The target is a DUF35 domain-containing protein from candidate division MSBL1, possibly a single domain of it, with the sequence: MEGIKCRGCGRLYVPPMMTCISCGSNEFDRVEFEGRGDIVTYTVIHVPPREYKNEAPYTVAIIELEEGAKVTGRVKGDPEKLAIGKSVKLLSEGKYYLFKLITN

The starting binder is a nanobody (VHH) with the sequence: DVQLVESGGGLVQPGGSLRLSCAYSGSISNIYLEDWYRQAPGKERELVAGILRLKYLGADSTNYADSVKGRFTISRDSAKNTVYLQMNSLKPEDTAVYYCNAIQIIRRRQYVYWGQGTQVTVSS

In silico complex, binder last:
């Protein structure tokens, strides 16, 4: 998973980031992130925006990554198996981040 | 709390070698990233070399700026809590203040540390 590191202060973010929130620098280096985190919150989308109408229903979640950054993505699989705090890993990037549950 | 102290800088002729050290003290668990940066007068700070610790995707990996590949080597001595930058075949354009930097991640909080810098001067 692509992450970025601020050249000014060293803090890590998920791109895109034009200006560092912490120090104001506009310069970043690429860093590889694990692509793992926990579900912070989620919801099932039954009536999606028009560009996604053929993909509903799907689950959208906020994931807190191991690196201390949050991202929005989808979680693959049965929504009844989801809960806040469950661990996920990245499957793919593209129009959106796609995650799946990690078996504990 | 982590403190970083660089050493090993100095004056060297072109083609020479130096080894920089970054000694870590304090609470050193959960170090995610250990980098060397440099900043020459009138230029932006730039990444030189780094060690990334990926616990899920694999073992530690190293990376280098294109300008130093094949000449510089980053390494870690865990017993001494020290990261080294071995700099060989030095060129005048390597003249800069070199900084070590570490990122510690504890409970998804980022803690970022910088050393004070050490001067490297490559001049005939």
């Amino acid at each position: 998973m692509e992450g970025i590191k601020c050249r000014g202060c060293g803090r890590l973010y998920v791109p895109p980031m034009m200006t560092c929130i912490s120090c104001g620098s506009n310069e970043f280096d690429r860093v590889e992130f694990e692509g793992r985190g926990d579900i912070v919150t989620y919801t099932v989308i039954h009536v999606p925006p028009r560009e996604y109408k053929n993909e509903a229903p799907y689950t959208v979640a906020i994931i807190e990554l191991e690196e201390g950054a949050k991202v929005t993505g989808r979680v693959k699989g049965d929504p009844e198996k989801l809960a806040i705090g469950k661990s996920v890993k990245l499957l793919s990037e593209g129009k959106y981040y796609l995650f799946k549950l990690i078996t504990n | 709390d982590v403190q970083l102290v660089e050493s090993g800088g100095g004056l060297v002729q072109p083609g020479g070698s130096l080894r920089l050290s970054c000694a870590y003290s304090g609470s050193i668990s959960n170090i995610y990233l250990e980098d060397w940066y440099r900043q020459a007068p009138g230029k932006e700070r730039e990444l030189v070399a780094g060690i990334l610790r990926l616990k899920y995707l694999g073992a530690d990996s190293t990376n280098y700026a294109d300008s130093v590949k094949g000449r510089f080597t980053i390494s870690r001595d865990s017993a001494k809590n020290t990261v080294y930058l071995q700099m060989n075949s030095l060129k005048p354009e390597d003249t800069a203040v070199y900084y070590c930097n570490a990122i510690q991640i504890i409970r998804r909080r980022q803690y970022v540390y910088w050393g004070q810098g050490t001067q490297v001067t490559v001049s005939s």

The site includes strand residues K5 and G10 to L12 of the target and an acidic surface formed by E32, E34, D38, E64, E66 and E67. All three nanobody CDRs and part of the framework contact it. Numbering is sequential along each chain rather than by an antibody scheme. Structures are computed, not measured, and every reported effect rests on how a prediction model rates the interface. Changes are always in the binder, and each variant is built on and compared with the best design so far, the incumbent.

N101I+I105A is expected to be a much weaker binder than the starting design. Both changes lie in CDR3, where N101 hydrogen bonds to target K5 and I105 rests against target E67. Isoleucine cannot make that bond and alanine has little reach, but the variant yields no reliable complex, so neither explanation can be checked.

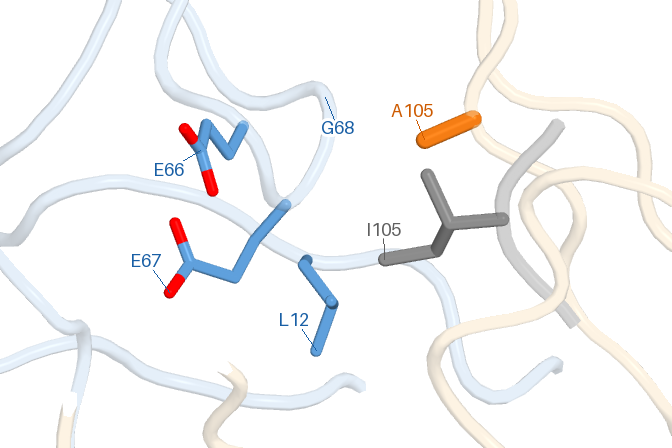
I105A near target L12, E66, E67 and G68, with the old side chain gray, the new one orange and target residues blue. The close-ups each come from a single predicted structure, whose polar contacts are dashed; some don't hold up in repeat predictions, and the text doesn't count them.

L57T+V112I is also expected to be a weaker binder. In CDR2, T57 keeps the backbone hydrogen bond to target E34 but loses the leucine's packing there. In CDR3, I112 touches target C9 and R11 instead of G10 and R11. Framework Y37 moves from target K5 and D29 toward G8 and C9, a rearrangement that cannot be assigned to either change alone.

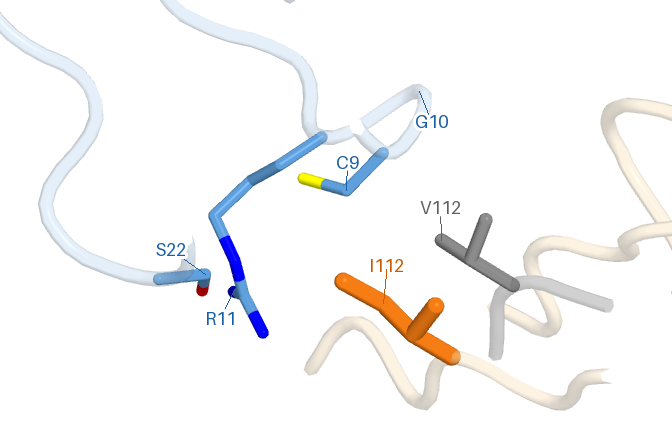
V112I with target C9, G10, R11 and S22.

For L33Y+L57S, the expectation is again a weaker binder. The tyrosine in CDR1 gives up the leucine's contact with target K5, lying against L12 and V31 and hydrogen bonding to the E32 backbone. S57 only grazes target E34, and binder Y37 loses its bond to target D29. The new contacts of the ring apparently do not offset the losses.

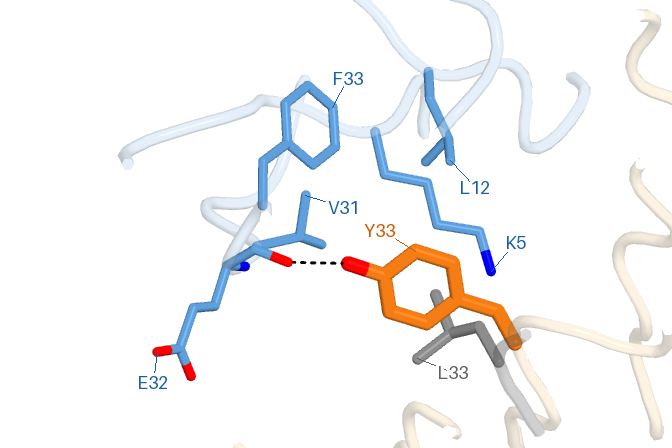
L33Y with target K5, L12, V31, E32 and F33.

L33P+I103P gives what is expected to be a far weaker binder. Both original residues contact target K5, and I103 in CDR3 also meets L12. Proline restricts the backbone and lacks an amide hydrogen, so either loop may be distorted, although no dependable binding mode emerges to show this.

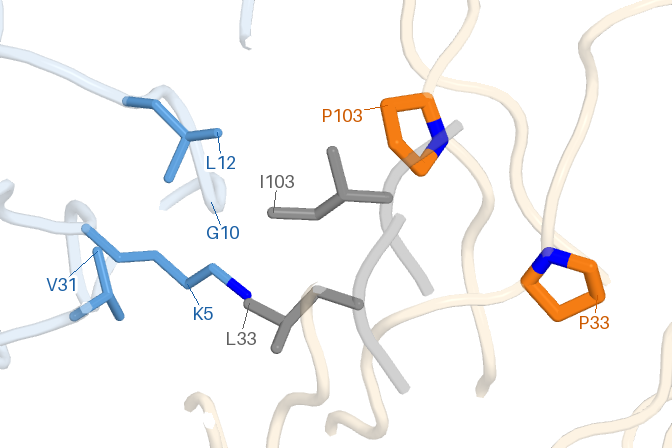
I103P and L33P with target K5, G10, L12 and V31.

Y56H+V112I is expected to be a stronger binder and becomes the incumbent. H56 in CDR2 preserves the tyrosine's backbone bond to target E34 and its packing against E34, R36 and E66, and adds a hydrogen bond to E66. A polar ring plausibly suits these charged neighbors. I112 keeps the valine's contacts with target G10 and R11. Since V112I also appears in a losing variant, its own contribution is unclear.

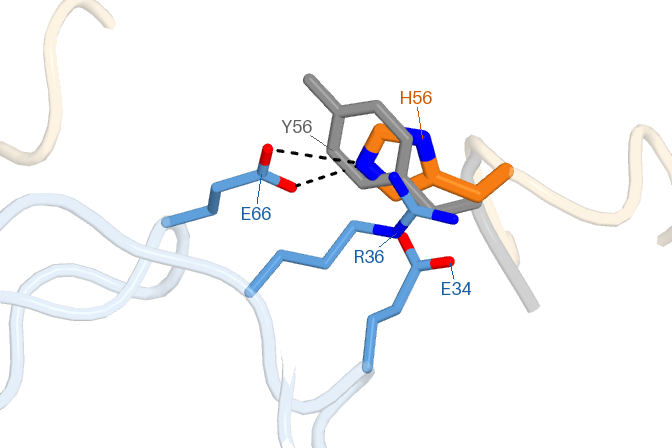
Y56H with target E34, R36 and E66.

L33S alone is expected to make a stronger binder still, and is carried forward. The leucine contacts target K5 and V31, whereas serine barely reaches K5. Binder Y32 now meets target F33, binder L54 meets target E32, and H56 trades its contacts with target E66 for another hydrogen bond to E34. Although Y37 loses its bond to target D29, the smaller side chain may let its neighbors settle more favorably.

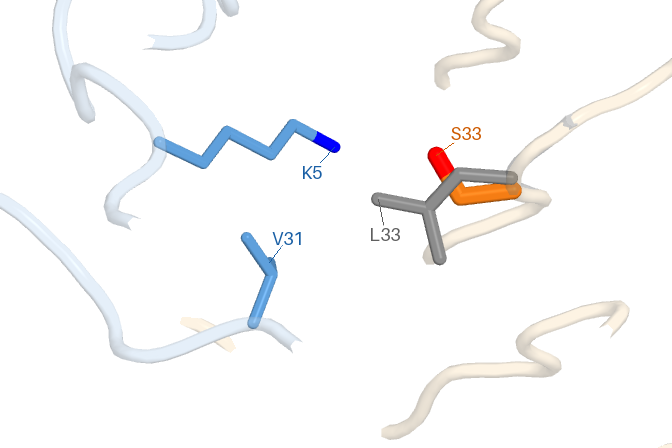
L33S with target K5 and V31.

With Y32W+D35A+L52M, a weaker binder is expected. W32 in CDR1 retains the tyrosine's packing against target L12, F33 and E67 and adds V31, but loses the hydrogen bond to the E32 backbone. M52 in CDR2 keeps target E32 and also reaches V31. A35 in CDR1 cannot form the aspartate's salt bridge with target K5. Together, these suggest that extra nonpolar contact is a poor substitute for the polar interactions.

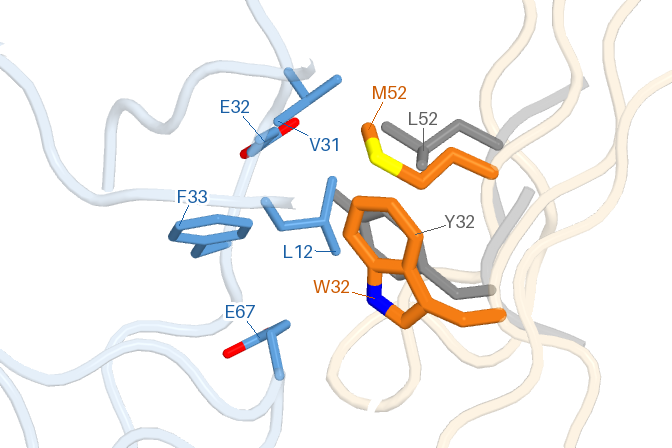
Y32W and L52M with target L12, V31, E32, F33 and E67.

I103D is expected to be a much weaker binder. The isoleucine lies against target K5 and L12, and the aspartate variant cannot be placed on the target with confidence. A nearby lysine might seem to invite an acid, but this position probably needs a nonpolar group against L12 and the hydrocarbon stem of K5.

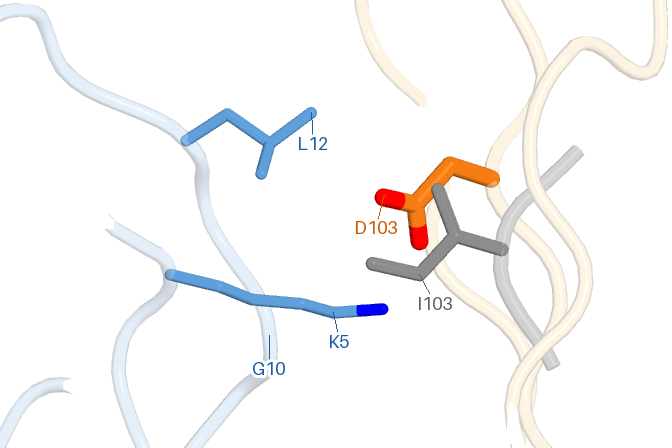
I103D with target K5, G10 and L12.

R108S likewise produces what is expected to be a far weaker binder. R108 in CDR3 forms a salt bridge with target D38 and contacts E64 and E66. Serine reaches only E64, to which it hydrogen bonds, and binder Y32 and Y37 lose hydrogen bonds elsewhere. A short, neutral residue appears unable to complement this acidic cluster.

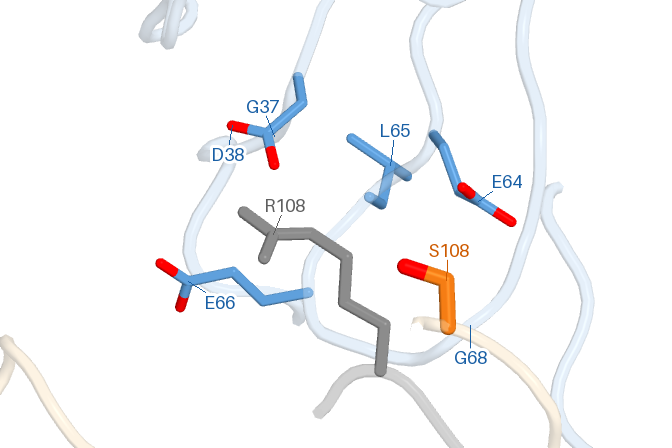
R108S with target D38, E64, L65 and E66.

Y32R+I105V is expected to be a much weaker binder. R32 forms salt bridges with target E34, E66 and E67, but abandons the tyrosine's contacts with L12, F33 and the E32 backbone. V105 still touches target E67. The nanobody shifts on the target and Y37 leaves K5, suggesting that charge pairing does not make up for the loss of the original fit.

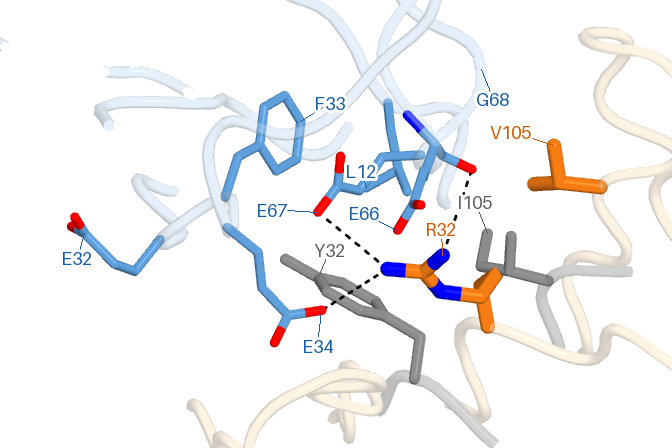
Y32R and I105V with target L12, F33, E34, E66 and E67.

The single change L54D is expected to yield a weaker binder. In CDR2, a leucine resting against target E32 gives way to a negative charge close to target E34, where repulsion is likely. Binder H56 regains target E66, but Y32 loses its contacts with target F33 and the E32 backbone.

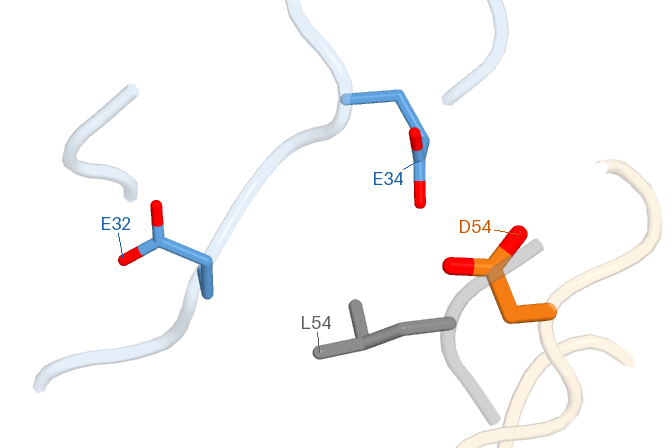
L54D with target E32 and E34.

A far weaker binder is expected from L54A+N101W+R108H. A54 makes no lasting contact where leucine met target E32. W101 replaces the hydrogen bond to target K5 with packing against K5, C9 and G10 and a bond to the C9 backbone. H108 spreads across target D38 and E64 to E66, but only hydrogen bonds to D38 instead of forming a salt bridge. The changes are not separable, though the added contacts evidently fail to compensate.

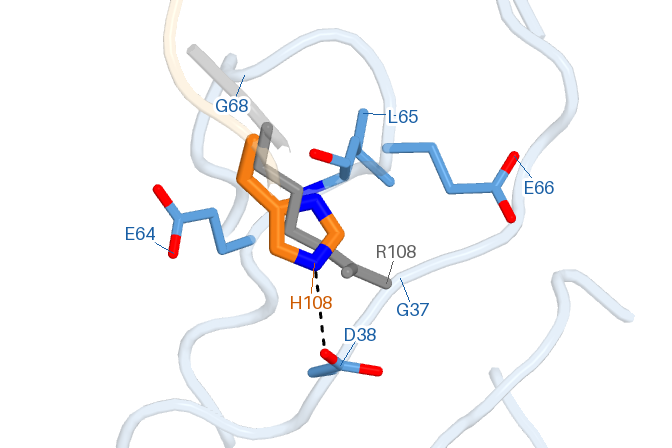
R108H with target D38, E64, L65 and E66.

Y32V by itself is expected to be a much weaker binder. Valine sustains none of the tyrosine's interactions with target L12, E32, F33 and E67. The nanobody again shifts, and Y37 moves from target K5 to C9 and G10. The tyrosine therefore seems to help fix the orientation of the whole binder.

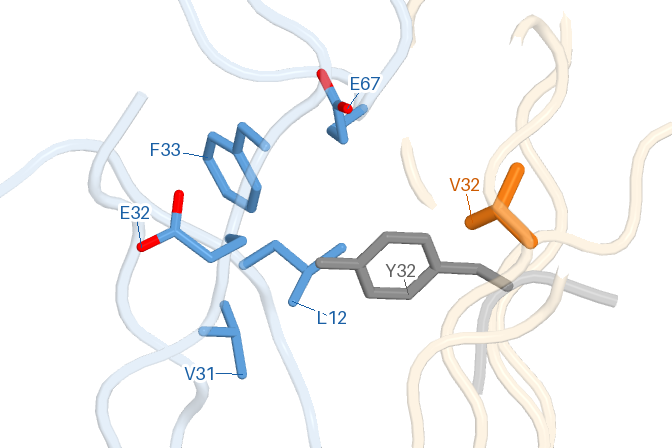
Y32V with target L12, E32, F33 and E67.

For K55R+I105F, a weaker binder is expected. R55 in CDR2 keeps the lysine's backbone bond to target E34 and salt bridge with E66, but no longer lies against E34. F105 adds target L12 to the existing E67 contact, while binder Y32 loses E67. The larger ring may crowd the tyrosine, although neither change is tested alone.

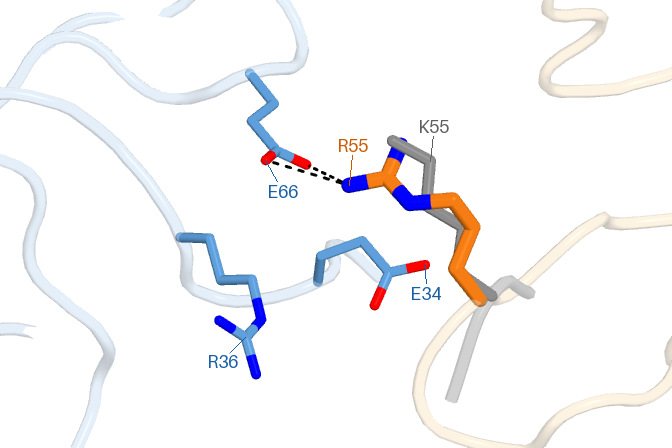
K55R with target E34, R36 and E66.

H56F+L57S+R108K is expected to be a stronger binder and replaces the incumbent. F56 keeps the backbone bond to target E34 and exchanges the histidine's additional hydrogen bond for packing against E34, R36 and E66. K108 retains the salt bridge to target D38, adds one to E66 and also contacts L65, while binder Q110 gains a bond to the target G68 backbone. L57 has no steady contact in the preceding design, so the serine, which just brushes target E34, probably costs little. Better ring packing and charge pairing are both plausible sources of the gain.

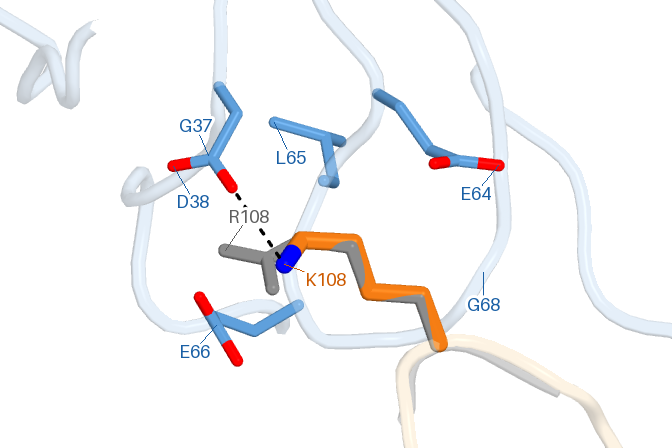
R108K with target D38, E64, L65 and E66.

D35H+I103V+I112F is expected to be a far weaker binder. H35 contacts and hydrogen bonds to target K5, but the salt bridge is gone. V103 touches target G10 instead of K5 and L12, and F112 keeps R11 while losing G10. Framework W114 also loses its bond to the target C9 backbone. The combined changes appear to loosen the fit around K5.

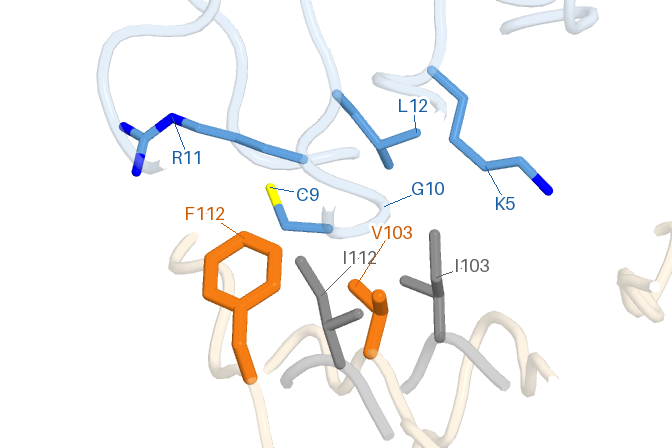
I112F and I103V with target K5, G10, R11 and L12.

S33K+L54I is expected to be a much weaker binder as well. Where serine grazes target K5, lysine lies against V31, and binder Y32 loses target F33. I54 only skims target E34, whereas leucine contacts both E32 and E34. Renewed bulk at binder position 33 and the altered branching at 54 may each contribute.

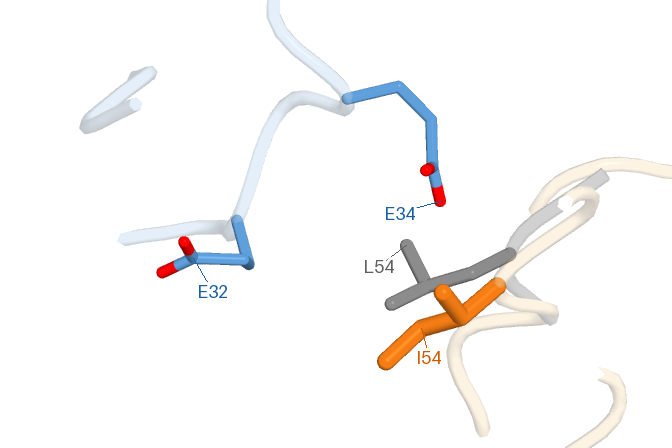
L54I with target E32 and E34.

The best design carries L33S+Y56F+L57S+R108K+V112I relative to the start. It has a confidently modelled interface and is expected to be a much stronger binder than the starting nanobody. Its sequence is: DVQLVESGGGLVQPGGSLRLSCAYSGSISNIYSEDWYRQAPGKERELVAGILRLKFSGADSTNYADSVKGRFTISRDSAKNTVYLQMNSLKPEDTAVYYCNAIQIIRKRQYIYWGQGTQVTVSS

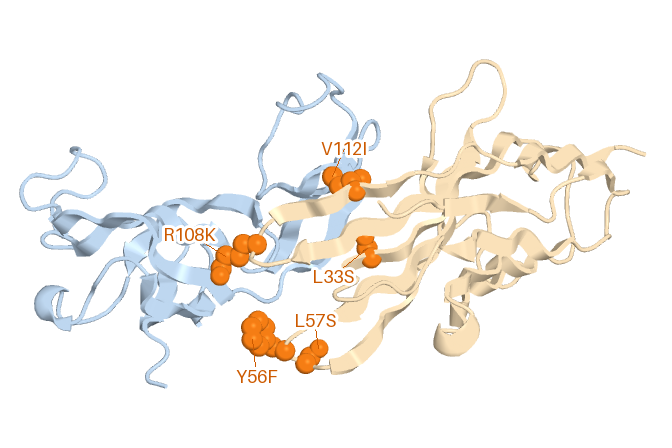
The final complex, with the target pale blue, the binder pale orange and side chains that differ from the start as orange spheres.

The predictions favor a binder that combines close packing with well-placed charges. Single changes give the clearest evidence: tyrosine at 32 against target L12, F33 and E67, a small serine beside it at 33, leucine at 54 against target E32 and E34, nonpolar isoleucine at 103 against target K5 and L12, and a long, positive side chain at 108 for the acidic cluster around target D38. Combined changes suggest keeping binder D35 and N101 as polar partners for target K5, a ring at 56 beside target E34, and a branched aliphatic residue at 112 over target G10 and R11.

The predictions disfavor acids at binder positions 54 and 103, a short neutral residue at 108, and valine at 32. Every other replacement of Y32, and the paired prolines at 33 and 103, also occur only in variants expected to bind more weakly. Extra contacts or salt bridges are not enough in these models when they come at the expense of the interactions around binder Y32 and target K5.